# Side-chain chemistry at an antibody interface with NifZ

A protein surface that mixes charges, hydrophobic side chains and exposed backbone poses a chemical problem: a binder must cover the nonpolar parts while compensating the polar groups for the water they lose. The site examined here, on the nitrogen fixation protein NifZ from Alteromonas, presented such a mixture across strands and loops. The binder was an antibody Fv. All structures and outcomes described here were computed predictions, not experimental findings.

Target sequence: MSKQGRMMKYMGLPSSRKKVFKVGDAVRPIPGARTLTEPTILDGKSYGKVAIVFERIIHVDDDLNGRIHLAPEDLILITAAEDQ

Starting design: VH: EVQLLESGGGLVQPGGSLRLSCAASGFTYISPYQSWVRQAPGKGLEWVSSIRTIIDRTYYADSVKGRFTISRDNSKNTLYLQMNSLRAEDTAVYYCAREVYDPDNPNEFEAVWGQGTTVTVSS VL: QAVLTQPASLSASPGASASLTCTLRSGISVGDNNIYWYQQKPGSPPQYLLRYYSDSYKQQGSGVPSRFSGSKDASANAGILLISGLQSEDEADYYCMIIDDDREVFGGGTKLTVL

In silico complex, binder last:
Amino acid sequence: MSKQGRMMKYMGLPSSRKKVFKVGDAVRPIPGARTLTEPTILDGKSYGKVAIVFERIIHVDDDLNGRIHLAPEDLILITAAEDQ
Amino acid sequence: EVQLLESGGGLVQPGGSLRLSCAASGFTYISPYQSWVRQAPGKGLEWVSSIRTIIDRTYYADSVKGRFTISRDNSKNTLYLQMNSLRAEDTAVYYCAREVYDPDNPNEFEAVWGQGTTVTVSS
Amino acid sequence: QAVLTQPASLSASPGASASLTCTLRSGISVGDNNIYWYQQKPGSPPQYLLRYYSDSYKQQGSGVPSRFSGSKDASANAGILLISGLQSEDEADYYCMIIDDDREVFGGGTKLTVL
Repeated sequence: MSKQGRMMKYMGLPSSRKKVFKVGDAVRPIPGARTLTEPTILDGKSYGKVAIVFERIIHVDDDLNGRIHLAPEDLILITAAEDQ
Repeated sequence: EVQLLESGGGLVQPGGSLRLSCAASGFTYISPYQSWVRQAPGKGLEWVSSIRTIIDRTYYADSVKGRFTISRDNSKNTLYLQMNSLRAEDTAVYYCAREVYDPDNPNEFEAVWGQGTTVTVSS
Repeated sequence: QAVLTQPASLSASPGASASLTCTLRSGISVGDNNIYWYQQKPGSPPQYLLRYYSDSYKQQGSGVPSRFSGSKDASANAGILLISGLQSEDEADYYCMIIDDDREVFGGGTKLTVL
């Protein structure tokens, strides 16, 4: 276990953080999320559908904001595409 | 250009039912958030119901919950409001509203409102 | 306690500015909300004017003149619609709205008179 991994466990943080999104996932941006291509801070009150998945950029078609671009860590999975 | 047209209003007695329709025309690509908003004579705007299609969830004002049902038909691009157990205080002009965006410019929104349909609940 | 409070009426002169306020009740922060603004003229449906979250996150409705703008007064917990260069056609009712707990909540509306 790395020193960084031990520190995260001591502070109550998860030892690894993976957010894997798929096209069609229903998601919600977290409050305060900053869009990556046009720096806009979101209010966390919208829902979106994942349109395109890149390694560090998720394109989301959002019901209050249109097409937005977010880091995976700024999204909450609501419903996986396969469960819809 | 998106246009919304409400229909189905009319005069009905208390306890009656009506079904409102809101047909979209002018070719709409994405309308993931759709609402009904009403306005009683001489009064302000009052939200009635919304549907969020991405999460398939419906929401209602407390004043209509249990009596009104919002729904949509994707094949007809039409929003509905089924109104049961109507009361005099439901008398209003009913508007449908959608947030839409141009798929060729998906970062831009429009909020589009219909012209309204009048519901009168009176003995 | 009303969620959004707007003054019932406001008067201003042609060419002047009008500042229309939309005050959120205690427990709901203006800083956490997009404030939506609508104009309604007699006999017509409402029309979307703009929404304002911050200077970096705002959106003007299509065809809405730039003399309409949004802002916030954090100390008053209020959204603000500023109309500069007032014209007679700006005489209308103005509504603010927020989405609170997945519900649309409208203010009571302000009747703006231009004289």

Heavy- and light-chain residues carry the prefixes H: and L:, and residues without a prefix belong to the target. Numbering is sequential along each chain and follows no antibody convention.

The site comprised a loop region spanning P39 to Y47, the short D63–L64 loop with its flanking strands, and further strand residues including A26, R28, G48 and K49. Each round edited the reference, meaning the best design so far, and was judged against it.

## 1. L:D100Y

The edit L:D100Y left predicted affinity about the same. Neither aspartate nor tyrosine made a persistent target contact from this CDR-L3 position, consistent with its indifference to the change in size and charge. The starting design remained the reference.

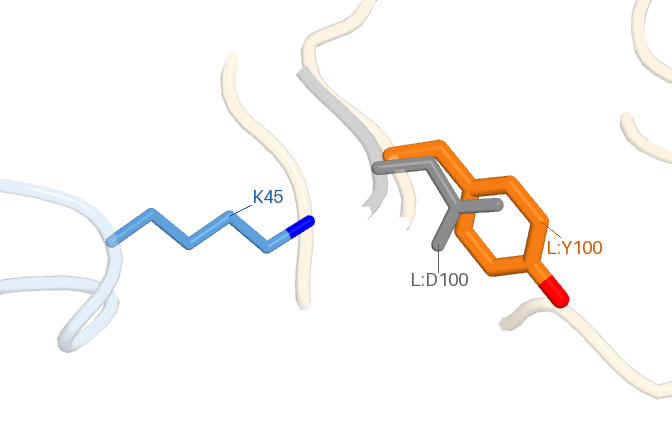
L:D100Y near K45, with the old side chain in gray, the new one in orange and the target residue in blue. Here and below, any dashes link polar atoms that lie close in one sampled model; the discussion ignores those that don't recur across predictions.

## 2. H:R52P

With H:R52P, the design was predicted to bind more weakly. The CDR-H2 arginine had formed a salt bridge with D63, hydrogen-bonded to the K45 backbone and rested against Y47, although it lay near the like-charged R28. Proline cannot supply those polar interactions and also constrains the backbone. The variant could not be placed reliably, so these explanations remained inferences, and arginine was retained.

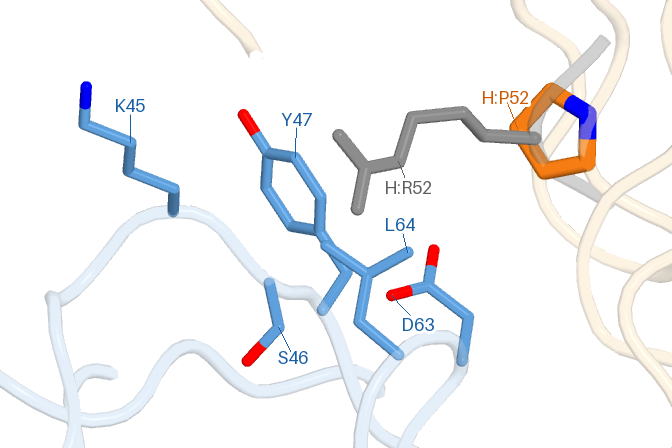
H:R52P superimposed on the earlier pose, with K45, Y47 and D63.

## 3. L:Y57D

Predicted affinity decreased with L:Y57D, which was discarded. The CDR-L2 tyrosine had lain across T40, I41, L42 and N65 and hydrogen-bonded to N65. No dependable structure emerged for the variant, but a short, charged aspartate would probably cover the hydrophobic I41 and L42 poorly.

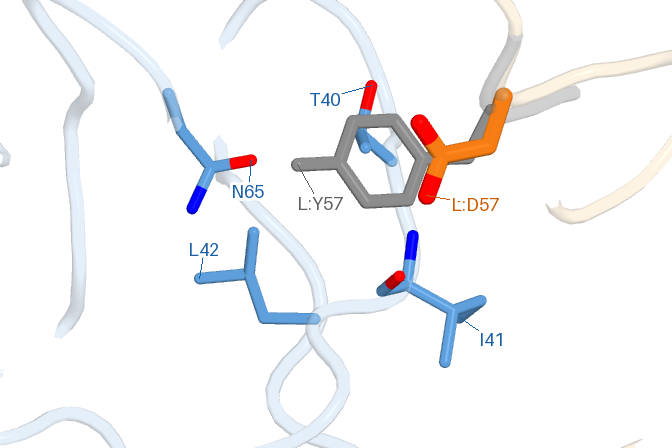
L:Y57D beside T40, I41, L42 and N65.

## 4. H:P106V

H:P106V made no appreciable difference to predicted binding. Valine leaned on R67 as the CDR-H3 proline had, and H:F109 gained a contact with D63. Either compact nonpolar residue apparently sufficed, and the reference kept proline.

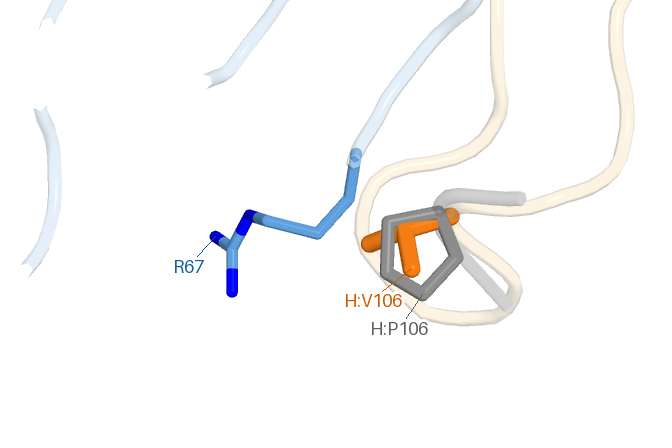
H:P106V next to R67.

## 5. H:Q34L

The H:Q34L variant was predicted to bind more tightly and became the reference. Neither residue at this CDR-H1 position engaged the target steadily, and elsewhere H:I54 lost its contact with A26, so the contacts did not explain the gain. Leucine may have improved packing within the antibody itself.

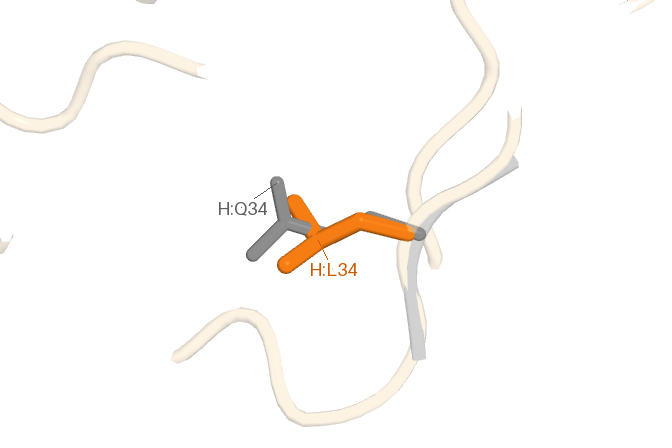
H:Q34L, with no target residue near enough to be drawn.

## 6. L:R51F

Introducing L:R51F caused a large decrease in predicted affinity. Although part of the framework, this arginine had hydrogen-bonded to N65 and the backbone of L64. A phenyl ring cannot donate such bonds, which plausibly accounted for the loss, though the variant's binding geometry was uncertain. The edit was dropped.

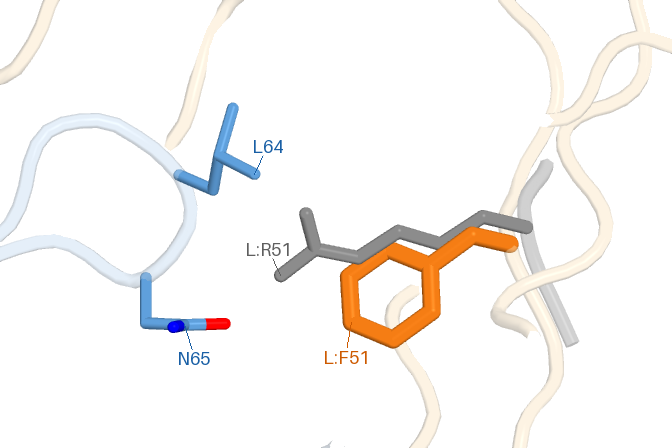
L:R51F with L64 and N65.

## 7. L:D102F

The design carrying L:D102F was predicted to bind far more weakly and was set aside. The CDR-L3 aspartate had formed a salt bridge with R28. Phenylalanine yielded no trustworthy complex, but it presumably left R28 without a countercharge, a possible burden given the nearby positive charge of H:R52.

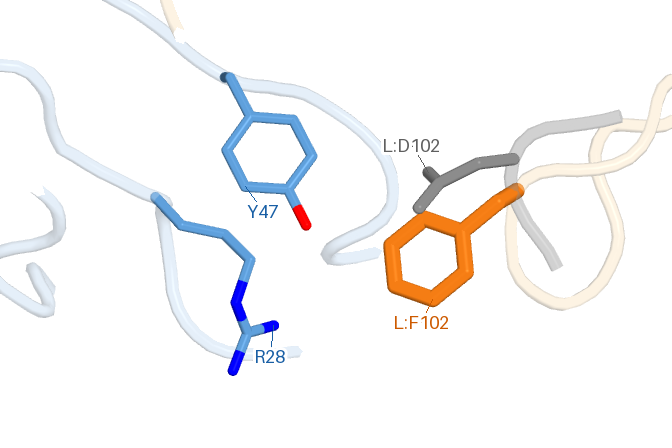
L:D102F with R28 and Y47.

## 8. H:I54W and H:P106Q

Together, H:I54W and H:P106Q decreased predicted affinity, and neither was kept. In CDR-H2, tryptophan preserved the isoleucine's contacts with G48, K49 and D63 and added a hydrogen bond to the D61 backbone, but lost Y47. In CDR-H3, glutamine gave up both the proline's packing against R67 and its main-chain hydrogen bond to that residue. New contacts of L:Y53 with I41 and L:S56 with T40 evidently did not compensate. The loss could not be assigned to either edit alone.

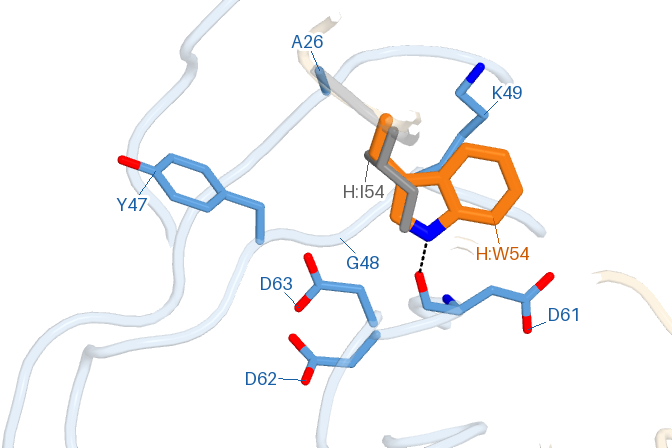
H:I54W among target residues including Y47, G48, K49, D61 and D63.

## 9. H:P32A

Predicted affinity increased with H:P32A, which joined H:Q34L in the reference. Alanine touched D63 just as proline had, and the differences lay elsewhere. H:I54 regained A26, H:Y101 hydrogen-bonded to D61, and L:D32 formed a backbone hydrogen bond to K45, while L:N34 lost its bond to D43. Removing the proline ring may have let CDR-H1 relax and the Fv settle differently on the site.

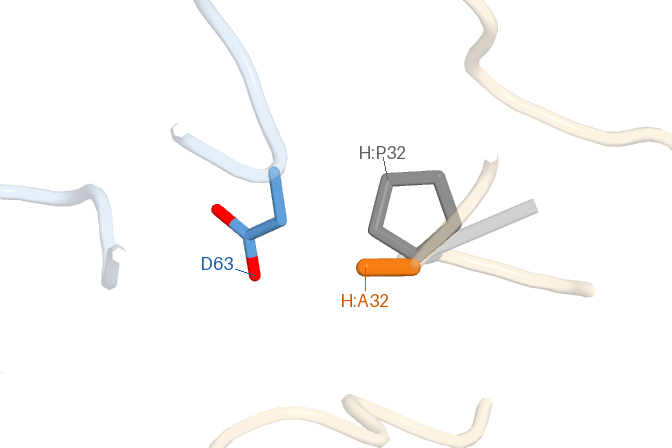
H:P32A beside D63.

## 10. L:R51K

The substitution L:R51K weakened predicted binding, so arginine stayed. Lysine kept the hydrogen bond to the L64 backbone but not the one to N65. Elsewhere, the bond from L:N34 to D43 returned and that from L:D32 to K45 disappeared. Taken with round 6, this suggested that a positive charge replaced arginine only in part, and that its branched guanidinium group was better able to bridge neighbouring acceptors.

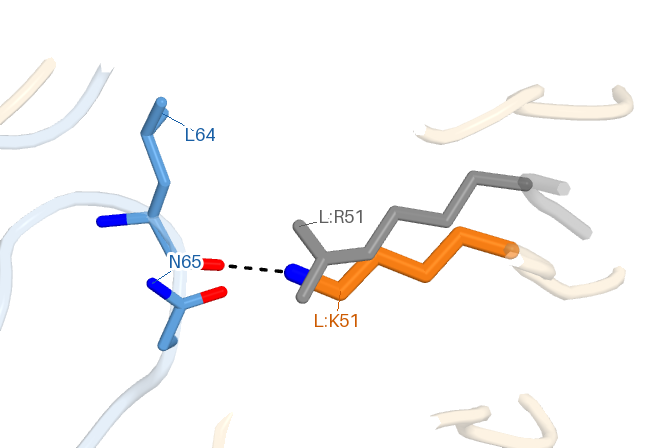
L:R51K with L64 and N65.

## 11. H:R52L

H:R52L sharply decreased predicted affinity and was rejected. The variant had no well-defined placement on the target. Leucine might still cover Y47, but its side chain could neither pair with D63 nor bond to the K45 backbone. Since leucine lacks proline's backbone constraint, loss of arginine's polar interactions was the simplest explanation common to both substitutions.

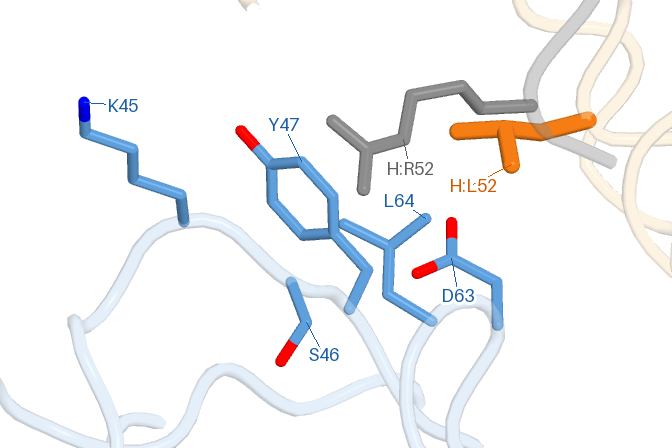
H:R52L overlaid on the earlier pose, with K45, Y47 and D63.

## 12. H:N107Y and H:F109R

Combining H:N107Y with H:F109R gave a design predicted to bind more weakly, and the reference stood. The asparagine had only grazed E38 and R67, whereas tyrosine lay against R67 and H69 and hydrogen-bonded to the latter. The phenylalanine had covered D63 through G66, of which arginine retained only G66 while bonding to the D62 backbone. H:Y101 also lost its contacts with D61 and G66, and L:D32 its bond to K45. Uncovering the short loop may have outweighed the new bonds, but these CDR-H3 edits were not tested separately.

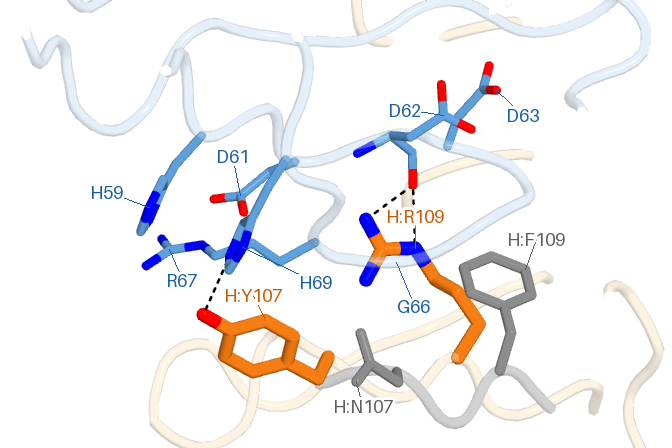
H:N107Y and H:F109R with target residues including D62, D63, G66, R67 and H69.

## 13. H:I54V

Predicted affinity fell with H:I54V, and isoleucine was retained. Valine still met A26, Y47, G48 and K49 but no longer reached D63. Isoleucine's extra carbon therefore seemed useful for spanning this patch, although round 8 gave no sign that much greater bulk would help.

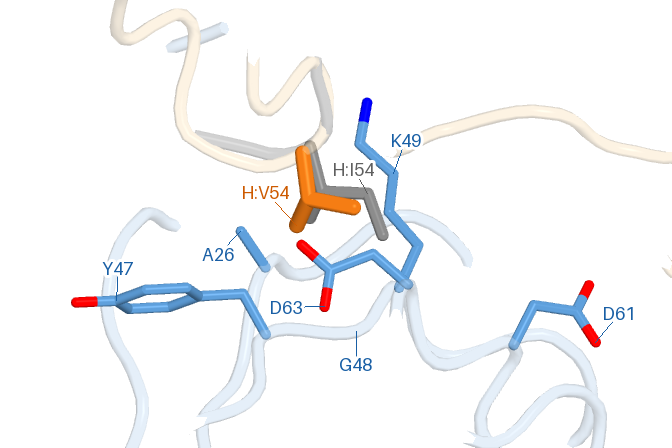
H:I54V with A26, Y47, G48, K49 and D63.

## 14. H:I30L

After H:I30L, predicted binding was essentially unchanged, and the edit was not carried forward. The CDR-H1 isoleucine had brushed D61 and R67, while leucine brushed only D61, against which H:Y101 now also packed. So marginal a contact probably discriminated little between the isomers.

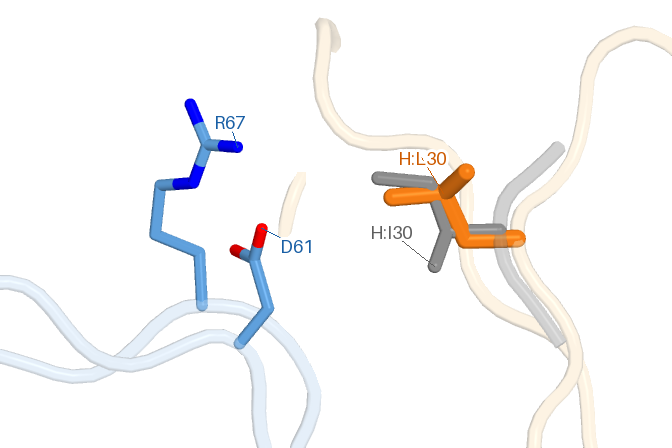
H:I30L near D61 and R67.

## 15. H:Y101F and H:E108Q

With H:Y101F and H:E108Q, the design was predicted to bind more tightly, and both CDR-H3 edits entered the reference. The tyrosine had hydrogen-bonded to D61 and touched G66 and R67. Phenylalanine instead lay along D63, L64, N65 and G66, and H:I30 gained a contact with G66. Neither H:E108 nor H:Q108 held a lasting target contact, though removing a negative charge could suit a site rich in aspartate. This round alone could not apportion the gain.

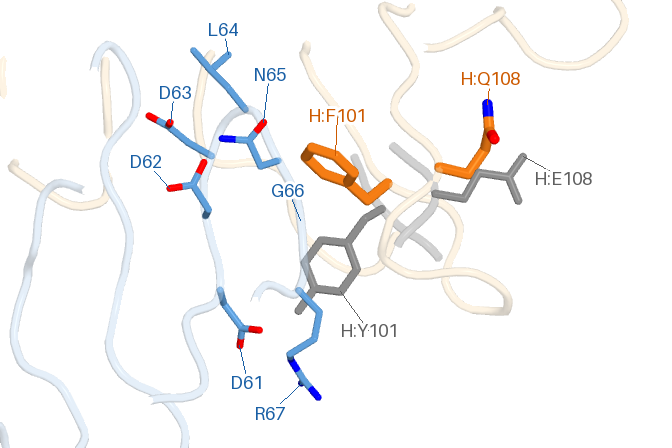
H:Y101F and H:E108Q with the target segment from D61 to R67.

## 16. H:F101Y

The reversion H:F101Y decreased predicted affinity, so phenylalanine remained. Tyrosine covered the same stretch from D63 to G66 and even added hydrogen bonds to the backbone of D63, L64 and N65, while H:I30 lost G66. Because H:Q108 was unchanged, this comparison isolated a preference for the ring without a hydroxyl. The added bonds perhaps failed to repay the cost of stripping water from that group.

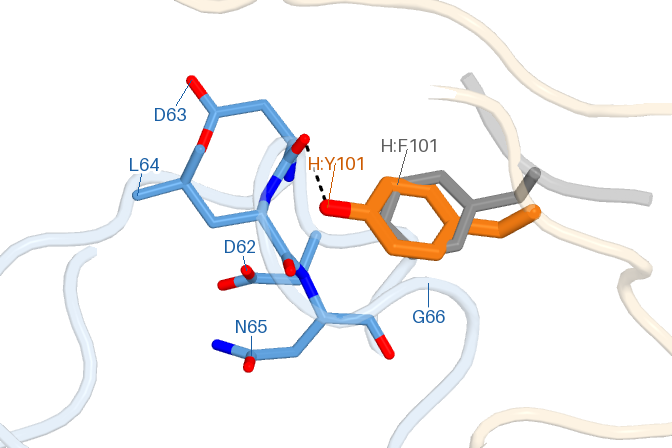
H:F101Y with the target segment from D62 to G66.

## 17. H:I54R and L:N34Y

The pair H:I54R and L:N34Y produced a steep drop in predicted affinity and was discarded. The isoleucine had contacted A26, Y47, G48, K49 and D63, whereas the CDR-L1 asparagine had merely skimmed D43. Arginine may have been poorly accommodated near K49, or tyrosine may have crowded the loop around D43. Without a reliable structure or separate variants, the cause stayed unresolved.

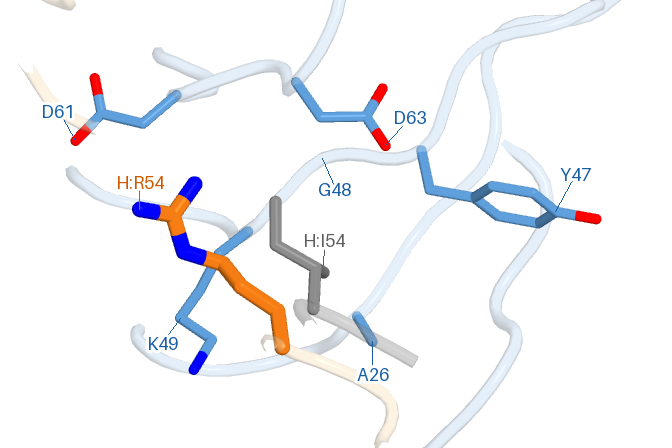
H:I54R placed on the earlier pose, with A26, Y47, G48, K49 and D63.

## The final design and the preferences of the site

The best design was that of round 15, carrying H:Q34L, H:P32A, H:Y101F and H:E108Q. It was predicted to bind far more tightly than the starting design, and its interface was modelled with confidence.

Final design: VH: EVQLLESGGGLVQPGGSLRLSCAASGFTYISAYLSWVRQAPGKGLEWVSSIRTIIDRTYYADSVKGRFTISRDNSKNTLYLQMNSLRAEDTAVYYCAREVFDPDNPNQFEAVWGQGTTVTVSS VL: QAVLTQPASLSASPGASASLTCTLRSGISVGDNNIYWYQQKPGSPPQYLLRYYSDSYKQQGSGVPSRFSGSKDASANAGILLISGLQSEDEADYYCMIIDDDREVFGGGTKLTVL

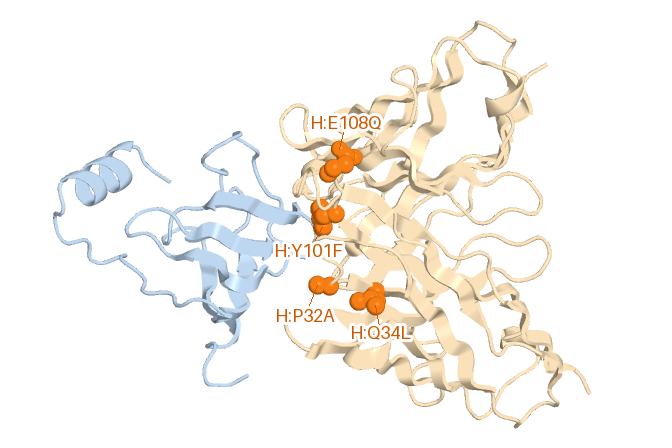
The final complex, with the target in pale blue, the binder in pale orange and the side chains that differ from the start as orange spheres.

The predictions favored specific polar anchors: arginine at H:52 for D63 and the K45 backbone, arginine at L:51 for N65 and the L64 backbone, and aspartate at L:102 for R28. Around these, they favored close-fitting cover from isoleucine at H:54, phenylalanine at H:101 over D63 to G66, and tyrosine at L:57 over T40 to D43. H:Y29, H:Y33, H:I55, L:N33, L:Y53 and L:I99 also contacted the target in the final model but were never varied. Leucine at H:34 and alanine at H:32 were preferred, probably for indirect reasons, while H:106 accepted proline or valine against R67.

The predictions argued against replacing the charged anchors with nonpolar residues, exchanging L:R51 for lysine, shortening H:I54, placing aspartate at L:57 or restoring the hydroxyl at H:101. Extra hydrogen bonds did not reliably increase predicted affinity. The favored binder kept its existing polar partners and laid nonpolar side chains of suitable size over the surface between them.